User: The target is a secreted protein from Actinomycetes.

Target sequence: MTVFAALGTAVASTAAPALADGDNSIKVTGVGPENVGVDYTCASNAGVVAIKALAGAPDADRPSASGAQSPVTCDGSPQSDVVVLTGAKLAKGQQVQVRVALVTGDDTVVSGYANVYTLG

Starting nanobody, numbered sequentially along the chain: QVQLVESGGALVQPGGSLRLSCAASGRTDGIISFRWYRQAPGKEREWVAYIDLRDGTTLYEDSVKGRFTISRDDARNTVYLQMNSLKPEDTAVYYCAAKRYEGLKMYDYWGQGTQVTVSS

Predicted structure:
């Protein structure tokens, strides 16, 4: 069992545009039925307090699942974390749009990442 | 549940070299990355080097690039930090940290630190 086996074997679309701000970045590393794995970096002065995640059908008006992970580590080092989703469980074979963001206390997005995955 | 023990810290002259070791024991089957940090007296702890066990990626803080190399020995559950061209400003306690995936979340584990002193 790999470290992210609970995230399933989702096939990630490559190289979705990320909203990077110098030393702040985030990307999705895996998508499971109930959680999203991310790798991120944030600077200590960026004001980032949480990672937010949204998941849902690519053509839906609203996400079917969402979550937030706090606290985050912002010391400039590469970090990995998991955001637990609440809402509808994501299904095997489902095509899912996933959005993740590093956010400040007033919910301003410092860096974001979005892509479409097919859960295995 | 993961124990990390650093070793190899010593007193060296400027321009010298040291290799630090970080031995991991206990529940190591979920560790996805290791990081080296350092803390000089009166200063905040700062990130130094990173290794991702999932794909072998290594990353370094700018002031140590080209001088420090992080590596691992899977057979011994040990991570190394090779430090070359040492400078007095590298004087610090060096800490190893591991990130481990457990259940639906990730956790950090820390070693006790090893002292490196570079005397001019």
């Amino acid at each position: 069992m790999t470290v992210f086996a609970a995230l399933g074997t989702a096939v990630a679309s490559t190289a979705a545009p990320a909203l990077a701000d110098g030393d702040n970045s985030i990307k999705v590393t895996g998508v499971g039925p109930e959680n999203v794995g991310v790798d991120y970096t944030c600077a200590s002065n960026a004001g980032v307090v949480a990672i937010k995640a949204l998941a849902g059908a690519p053509d839906a008006d609203r996400p079917s699942a969402s979550g937030a992970q706090s606290p985050v580590t912002c010391d400039g080092s590469p970090q990995s974390d998991v955001v637990v989703l609440t809402g509808a469980k994501l299904a095997k074979g489902q095509q899912v749009q996933v959005r993740v963001a590093l956010v400040t206390g007033d919910d301003t997005v410092v860096s974001g990442y979005a892509n479409v995955y097919t859960l295995g | 549940q993961v124990q990390l023990v650093e070793s190899g810290g010593a007193l060296v002259q400027p321009g010298g070299s040291l290799r630090l070791s970080c031995a991991a024991s206990g529940r190591t089957d979920g560790i996805i990355s290791f990081r080296w940090y350092r803390q000089a007296p009166g200063k905040e702890r700062e990130w130094v080097a990173y290794i991702d066990l999932r794909d072998g990626t290594t990353l370094y803080e700018d002031s140590v690039k080209g001088r420090f190399t992080i590596s691992r020995d899977d057979a011994r559950n040990t991570v190394y930090l090779q430090m070359n061209s040492l400078k007095p400003e590298d004087t610090a306690v060096y800490y190893c940290a591991a990130k481990r995936y457990e259940g639906l979340k990730m956790y950090d584990y820390w070693g006790q630190g090893t002292q490196v002193t570079v005397s001019s």

Reply: All structures and binding outcomes here are computed predictions rather than measurements.

User: The first mutant is T57S. The binder's Thr57, in CDR2, has no steady contact with the target. What happens?

Reply: The prediction is essentially unchanged, so the starting design remains the running best. Ser57 makes no lasting contact either, which suggests that threonine's extra methyl group matters little here.

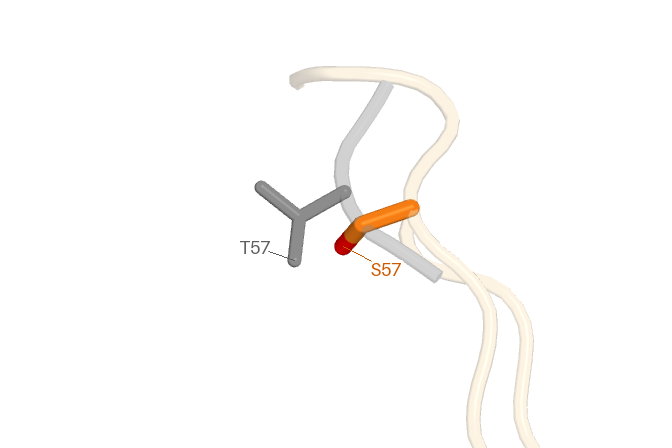
T57S, with the old side chain gray and the new one orange; target residues, blue in close-ups, are too distant to appear here. Each close-up shows one of several predicted models, with close polar atoms joined by dashes; the text counts only contacts that most of the models share.

User: What about I32T in CDR1? Ile32 just grazes the target's Ser80.

Reply: It comes out behind in the prediction, and Ile32 stays. The mutant has no reliable pose on the target, which the loss of so light a contact does not readily explain.

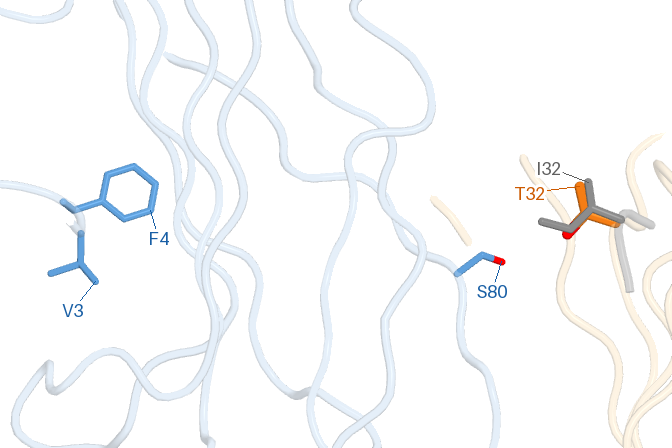
I32T, with target residues Val3, Phe4 and Ser80.

User: Met106 in CDR3 lies against the target's Ser80, Asp81 and Val82. How does M106A fare?

Reply: It brings a large predicted loss, so methionine is kept. No dependable complex emerges. Alanine is probably too short to cover the stretch of target strand that the long, flexible methionine spans.

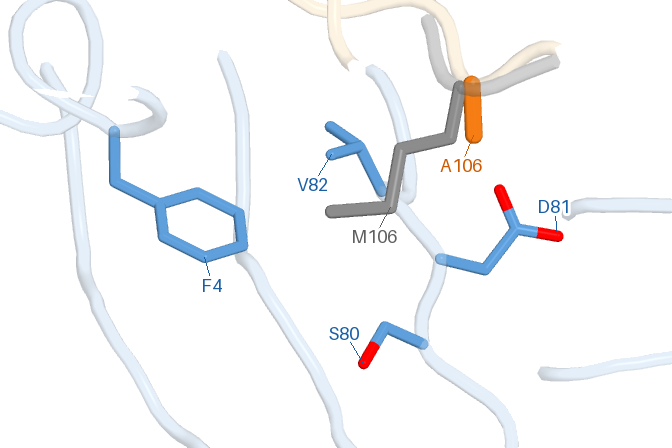
M106A laid onto the earlier design's pose, with target residues Phe4, Ser80, Asp81 and Val82.

User: Tyr50 in CDR2 rests on the target's Pro78. What does Y50K do?

Reply: This mutant is expected to be a much weaker binder and is set aside. Its placement is uncertain. Aromatic rings pair well with proline, and a flexible, charged lysine likely makes a poor substitute.

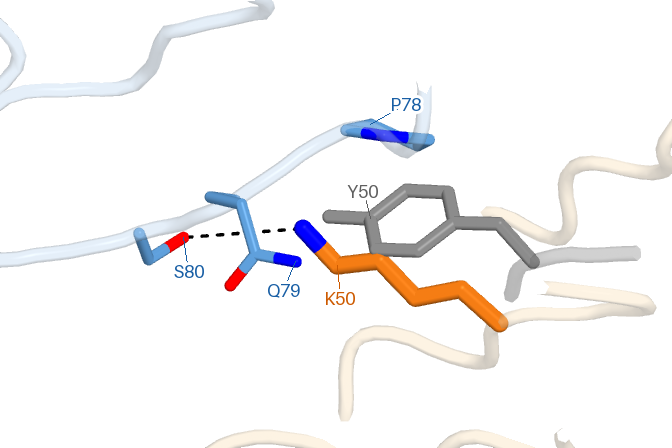
Y50K, with target residues Pro78, Gln79 and Ser80.

User: And L104Y/K105R in CDR3? Leu104 brushes the target's Asn35, Val82 and Val84, while Lys105 has no steady partner.

Reply: The pair gives a predicted gain and becomes the running best. Tyr104 settles against the target's Asn35, while Arg105 makes no consistent contact. The new packing may help, but the replacements come together, so neither can take the credit.

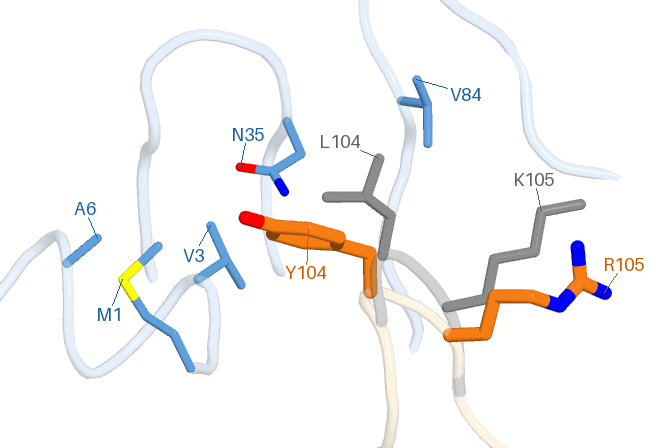
L104Y/K105R, with target residues including Asn35 and Val84.

User: Next door, the binder's Gly103 has no stable contact with the target. What comes of G103S?

Reply: It comes out level in the prediction, and Gly103 stays. Ser103 finds no partner either. The binder's Trp47 loses its packing against the target's Gly76, apparently at little cost.

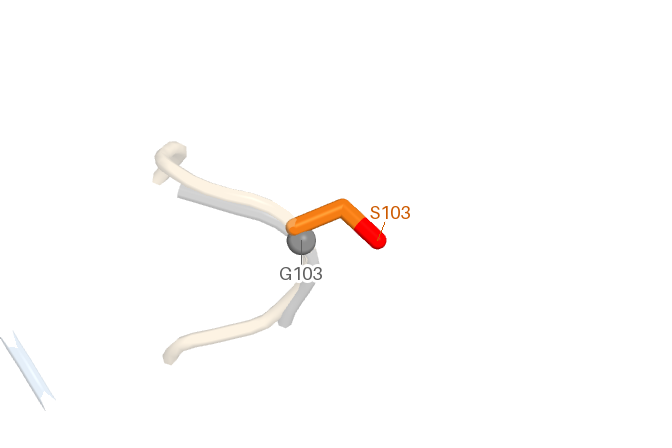
G103S, with no target residue near enough to be drawn.

User: Y50L/Y101I replaces the binder tyrosines that touch the target's Pro78 and Val82, respectively. How does it compare?

Reply: It falls far behind in the prediction, so both tyrosines remain. No trustworthy pose is found. Branched aliphatic side chains may fit these surfaces less well than flat rings, though this mutant cannot separate the two effects.

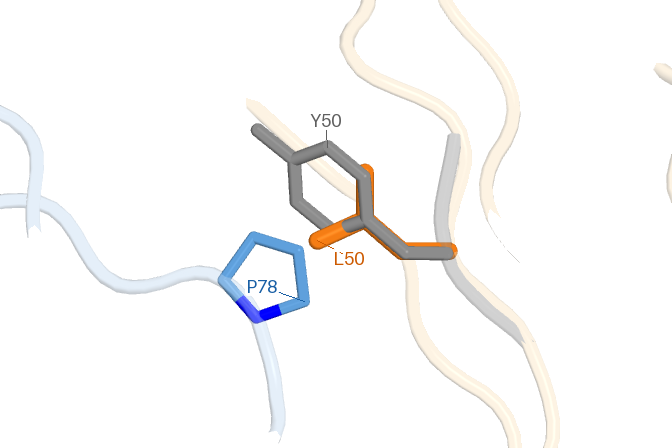
Y50L from the double mutant, laid onto the earlier design's pose, with target Pro78.

User: What about Y50L alone, changing only the residue on the target's Pro78?

Reply: That is also a large predicted loss, again without a reliable pose, and it is dropped. Replacing Tyr50 is enough to do the damage, leaving the effect of Y101I unknown. Since both leucine and lysine fall short, the proline seems to favor a ring over hydrophobicity or length alone.

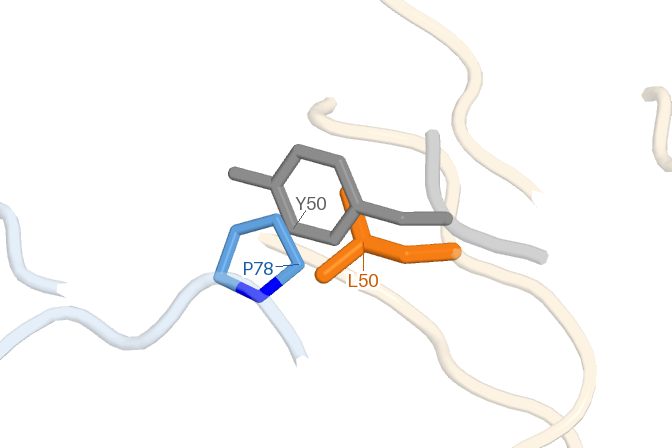
Y50L, with target Pro78.

User: Lys99 in CDR3 hydrogen-bonds to the target's Gln79. What happens with K99R?

Reply: Much weaker binding is expected, and Lys99 is retained. The mutant cannot be placed with confidence. Arginine preserves the positive charge, so the trouble may lie in its broader tip and different hydrogen-bond geometry.

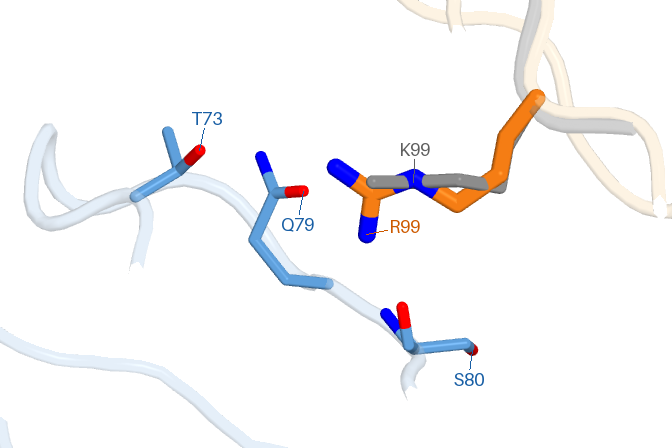
K99R laid onto the earlier design's pose, with target residues Thr73, Gln79 and Ser80.

User: Arg54 in CDR2 forms a salt bridge with the target's Asp39 and a hydrogen bond to its Ser80. How does R54S do?

Reply: The predicted loss is large, so Arg54 stays. No clear binding mode remains. Serine is neutral and probably too short to reach those partners. The binder's Asp52 also sits near the target's Asp39, and removing arginine may leave their repulsion uncompensated.

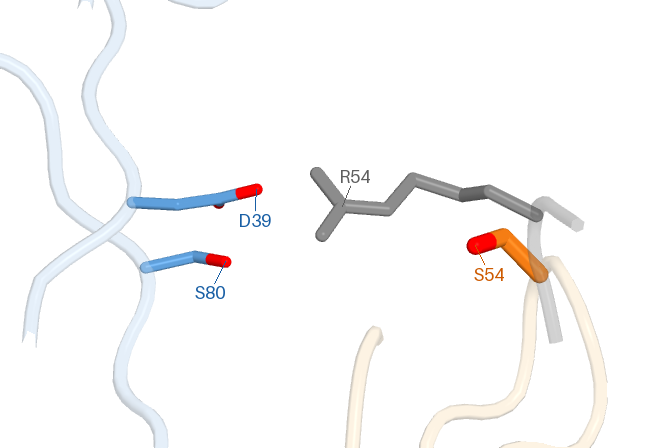
R54S, with target residues Asp39 and Ser80.

User: How about Y50R/Y104F? The binder's Tyr50 meets the target's Pro78, and Tyr104 meets the target's Asn35.

Reply: It comes out far behind in the prediction, and neither replacement is kept. The pose is unresolved. Losing Tyr50 is the likely cause, given the other replacements there, but Y104F cannot be judged separately.

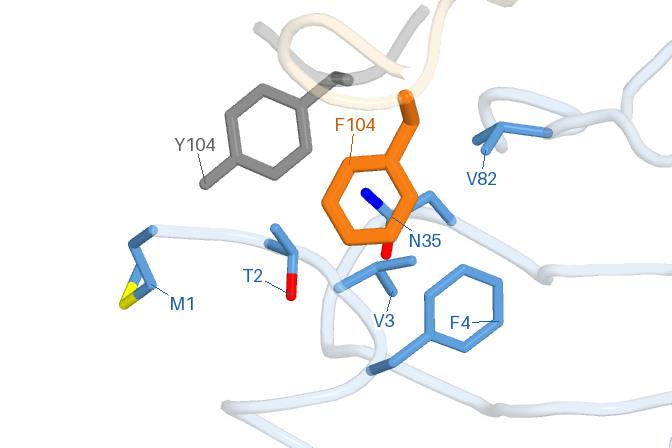
Y104F from the double mutant, laid onto the earlier design's pose, with target residues including Asn35 and Val82.

User: K99L changes the binder lysine that hydrogen-bonds to the target's Gln79. What is the result?

Reply: A far weaker binder is expected, leaving the running best as it is. There is no convincing pose. Leucine's side chain cannot donate a hydrogen bond, and together with the arginine result, this suggests the site needs lysine's slender chain and terminal amine.

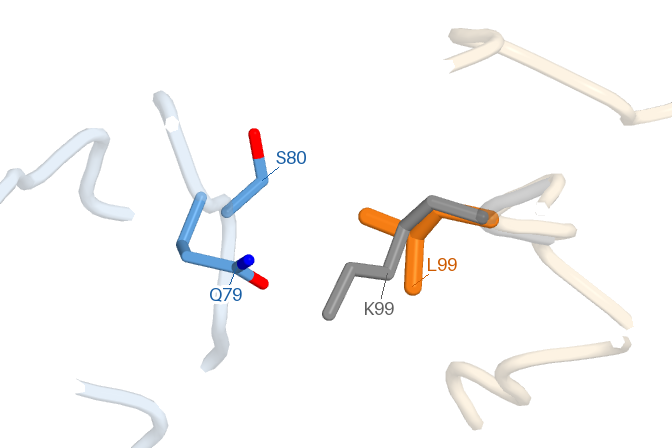
K99L laid onto the earlier design's pose, with target residues Gln79 and Ser80.

User: The binder's Tyr104 leans on the target's Asn35. What does Y104G do?

Reply: It comes out ahead in the prediction and becomes the running best. Gly104 hydrogen-bonds to Asn35 through its backbone. Glycine's flexibility and lack of bulk may let the loop approach this polar residue more comfortably.

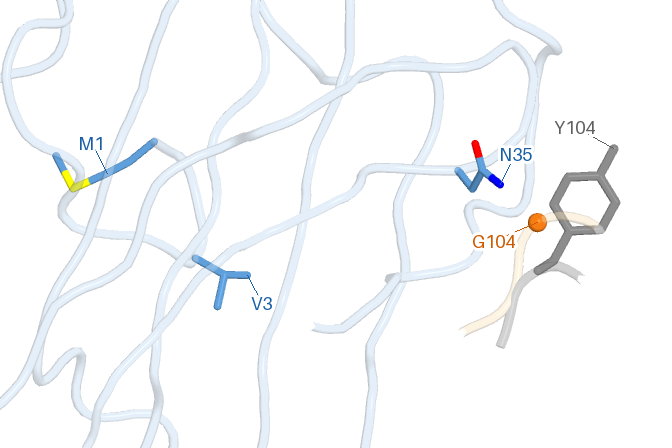
Y104G, with target residues Met1, Val3 and Asn35.

User: The binder's own residue 35, an arginine in CDR1, only skims the target's Ser77, Pro78 and Gln79. What about R35Y?

Reply: This is a predicted gain, and it is carried forward. Tyr35 packs against Pro78 and hydrogen-bonds to its backbone. Elsewhere, the binder's Lys99 gains packing on the target's Gln79 and Ser80, while the binder's Tyr37 loses packing on the target's Asp75. Tyrosine plausibly suits this loop by offering a ring for the proline and a hydroxyl for its carbonyl.

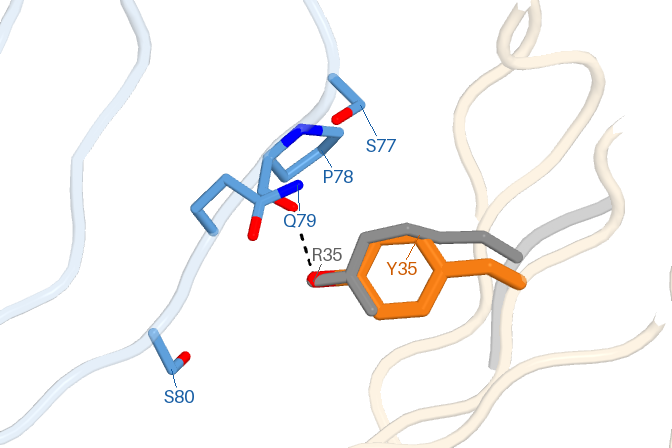
R35Y, with target residues Ser77, Pro78, Gln79 and Ser80.

User: Y35R/G104S changes that tyrosine on the target's Pro78 and the glycine bonded to the target's Asn35. How does it fare?

Reply: It trails the running best in the prediction and is not kept. Arg35 again only skims the target loop, and Ser104 brushes Asn35, Val82 and Val84 without the backbone bond. The binder's Tyr37 regains packing on Asp75, but its Lys99 loses packing on Gln79. The reversion probably contributes, while serine's share is unclear.

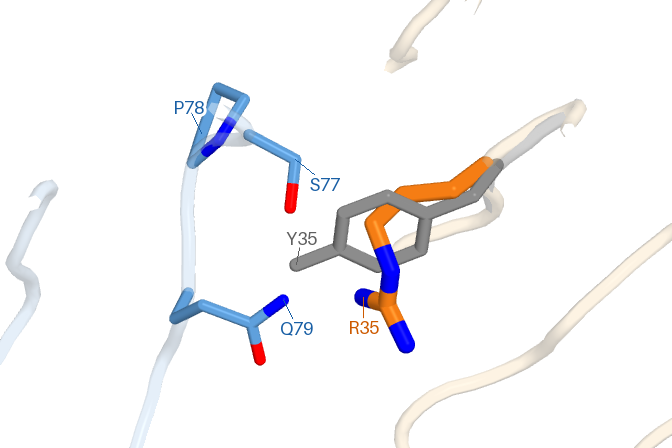
Y35R, with the old binder laid onto the new pose beside target residues Ser77, Pro78 and Gln79.

User: The binder's Ile32 still lightly touches the target's Ser80. What happens with I32F?

Reply: The result is a predicted loss, so isoleucine stays. Phe32 makes fuller contact with Ser80, so the contacts do not explain the outcome. With threonine also behind, isoleucine's size and hydrophobicity may help shape CDR1.

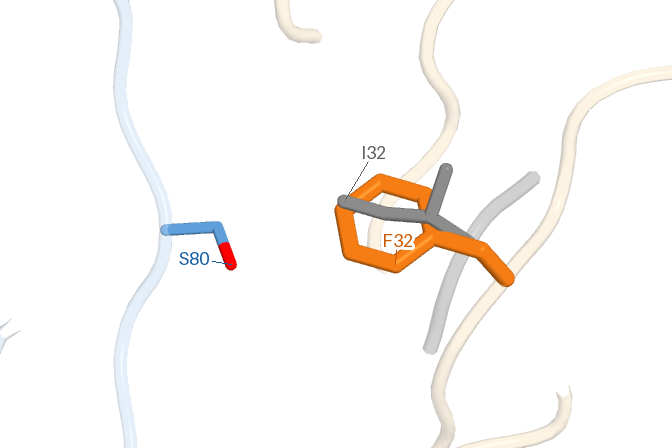
I32F, with target Ser80.

User: And Y35S/G104Q? The binder's Tyr35 packs and hydrogen-bonds at the target's Pro78, and the Gly104 backbone bonds to the target's Asn35.

Reply: It is expected to be a weaker binder, and the running best stands. Ser35 has no steady contact, and Gln104 rests against Asn35 without the backbone bond. The binder also loses hydrogen bonds from Tyr37 to Asp75 and from Arg54 to Ser80, along with Trp47's packing on Gly76. The interface seems to loosen broadly, though either replacement could be responsible.

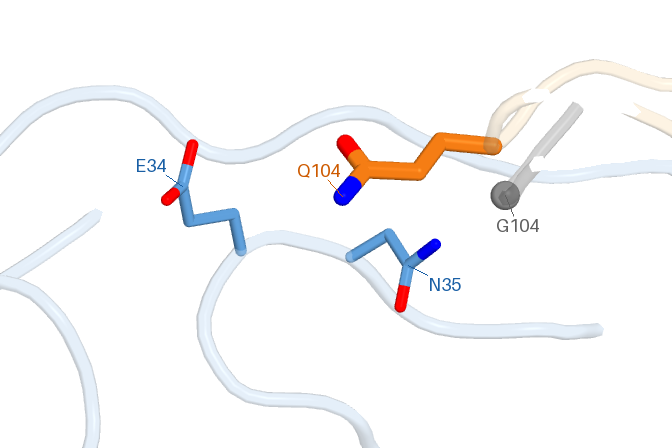
G104Q from the double mutant, with target residues Glu34 and Asn35.

User: Which design ranks highest overall?

Reply: The one carrying R35Y/L104G/K105R, which comes out far ahead of the start and has a confidently predicted interface.

Its sequence: QVQLVESGGALVQPGGSLRLSCAASGRTDGIISFYWYRQAPGKEREWVAYIDLRDGTTLYEDSVKGRFTISRDDARNTVYLQMNSLKPEDTAVYYCAAKRYEGGRMYDYWGQGTQVTVSS

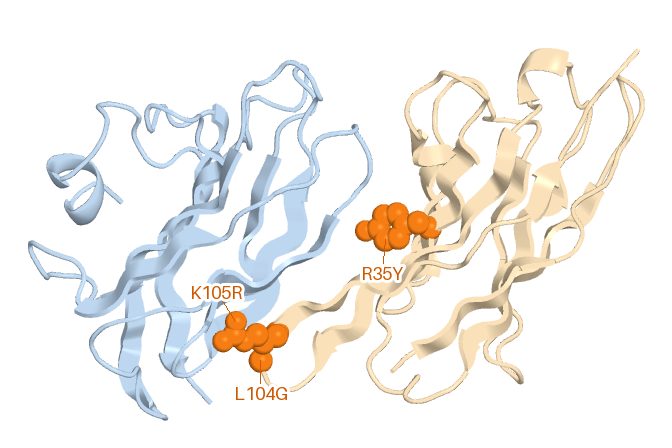
The whole final complex, with the target pale blue, the binder pale orange and the side chains that differ from the start as orange spheres.

User: What does this target want from a binder?

Reply: The predictions favor an aromatic and hydrophobic cradle around the target's Pro78, built from the binder's Tyr35, Trp47, Tyr50 and Leu59, with Tyr37 hydrogen-bonding to the target's Asp75 and Ser77. Replacements support tyrosine at 35 and 50, while the other roles rest on modelled contacts alone.

Along the target's strands, they favor a positive Arg54 opposite Asp39, the Lys99 amine at Gln79, and a long, nonpolar Met106 across Ser80 to Val82. The binder's Tyr101 also covers Val82, though it is never replaced alone. At binder position 104, glycine is preferred to tyrosine and offers its backbone to the target's Asn35.

On the binder, the predictions argue against removing the ring at 50, shortening Arg54 or Met106, exchanging Lys99 even for arginine, and putting threonine or phenylalanine at 32. Serine at 57 or 103, where there is no steady target contact, makes little predicted difference.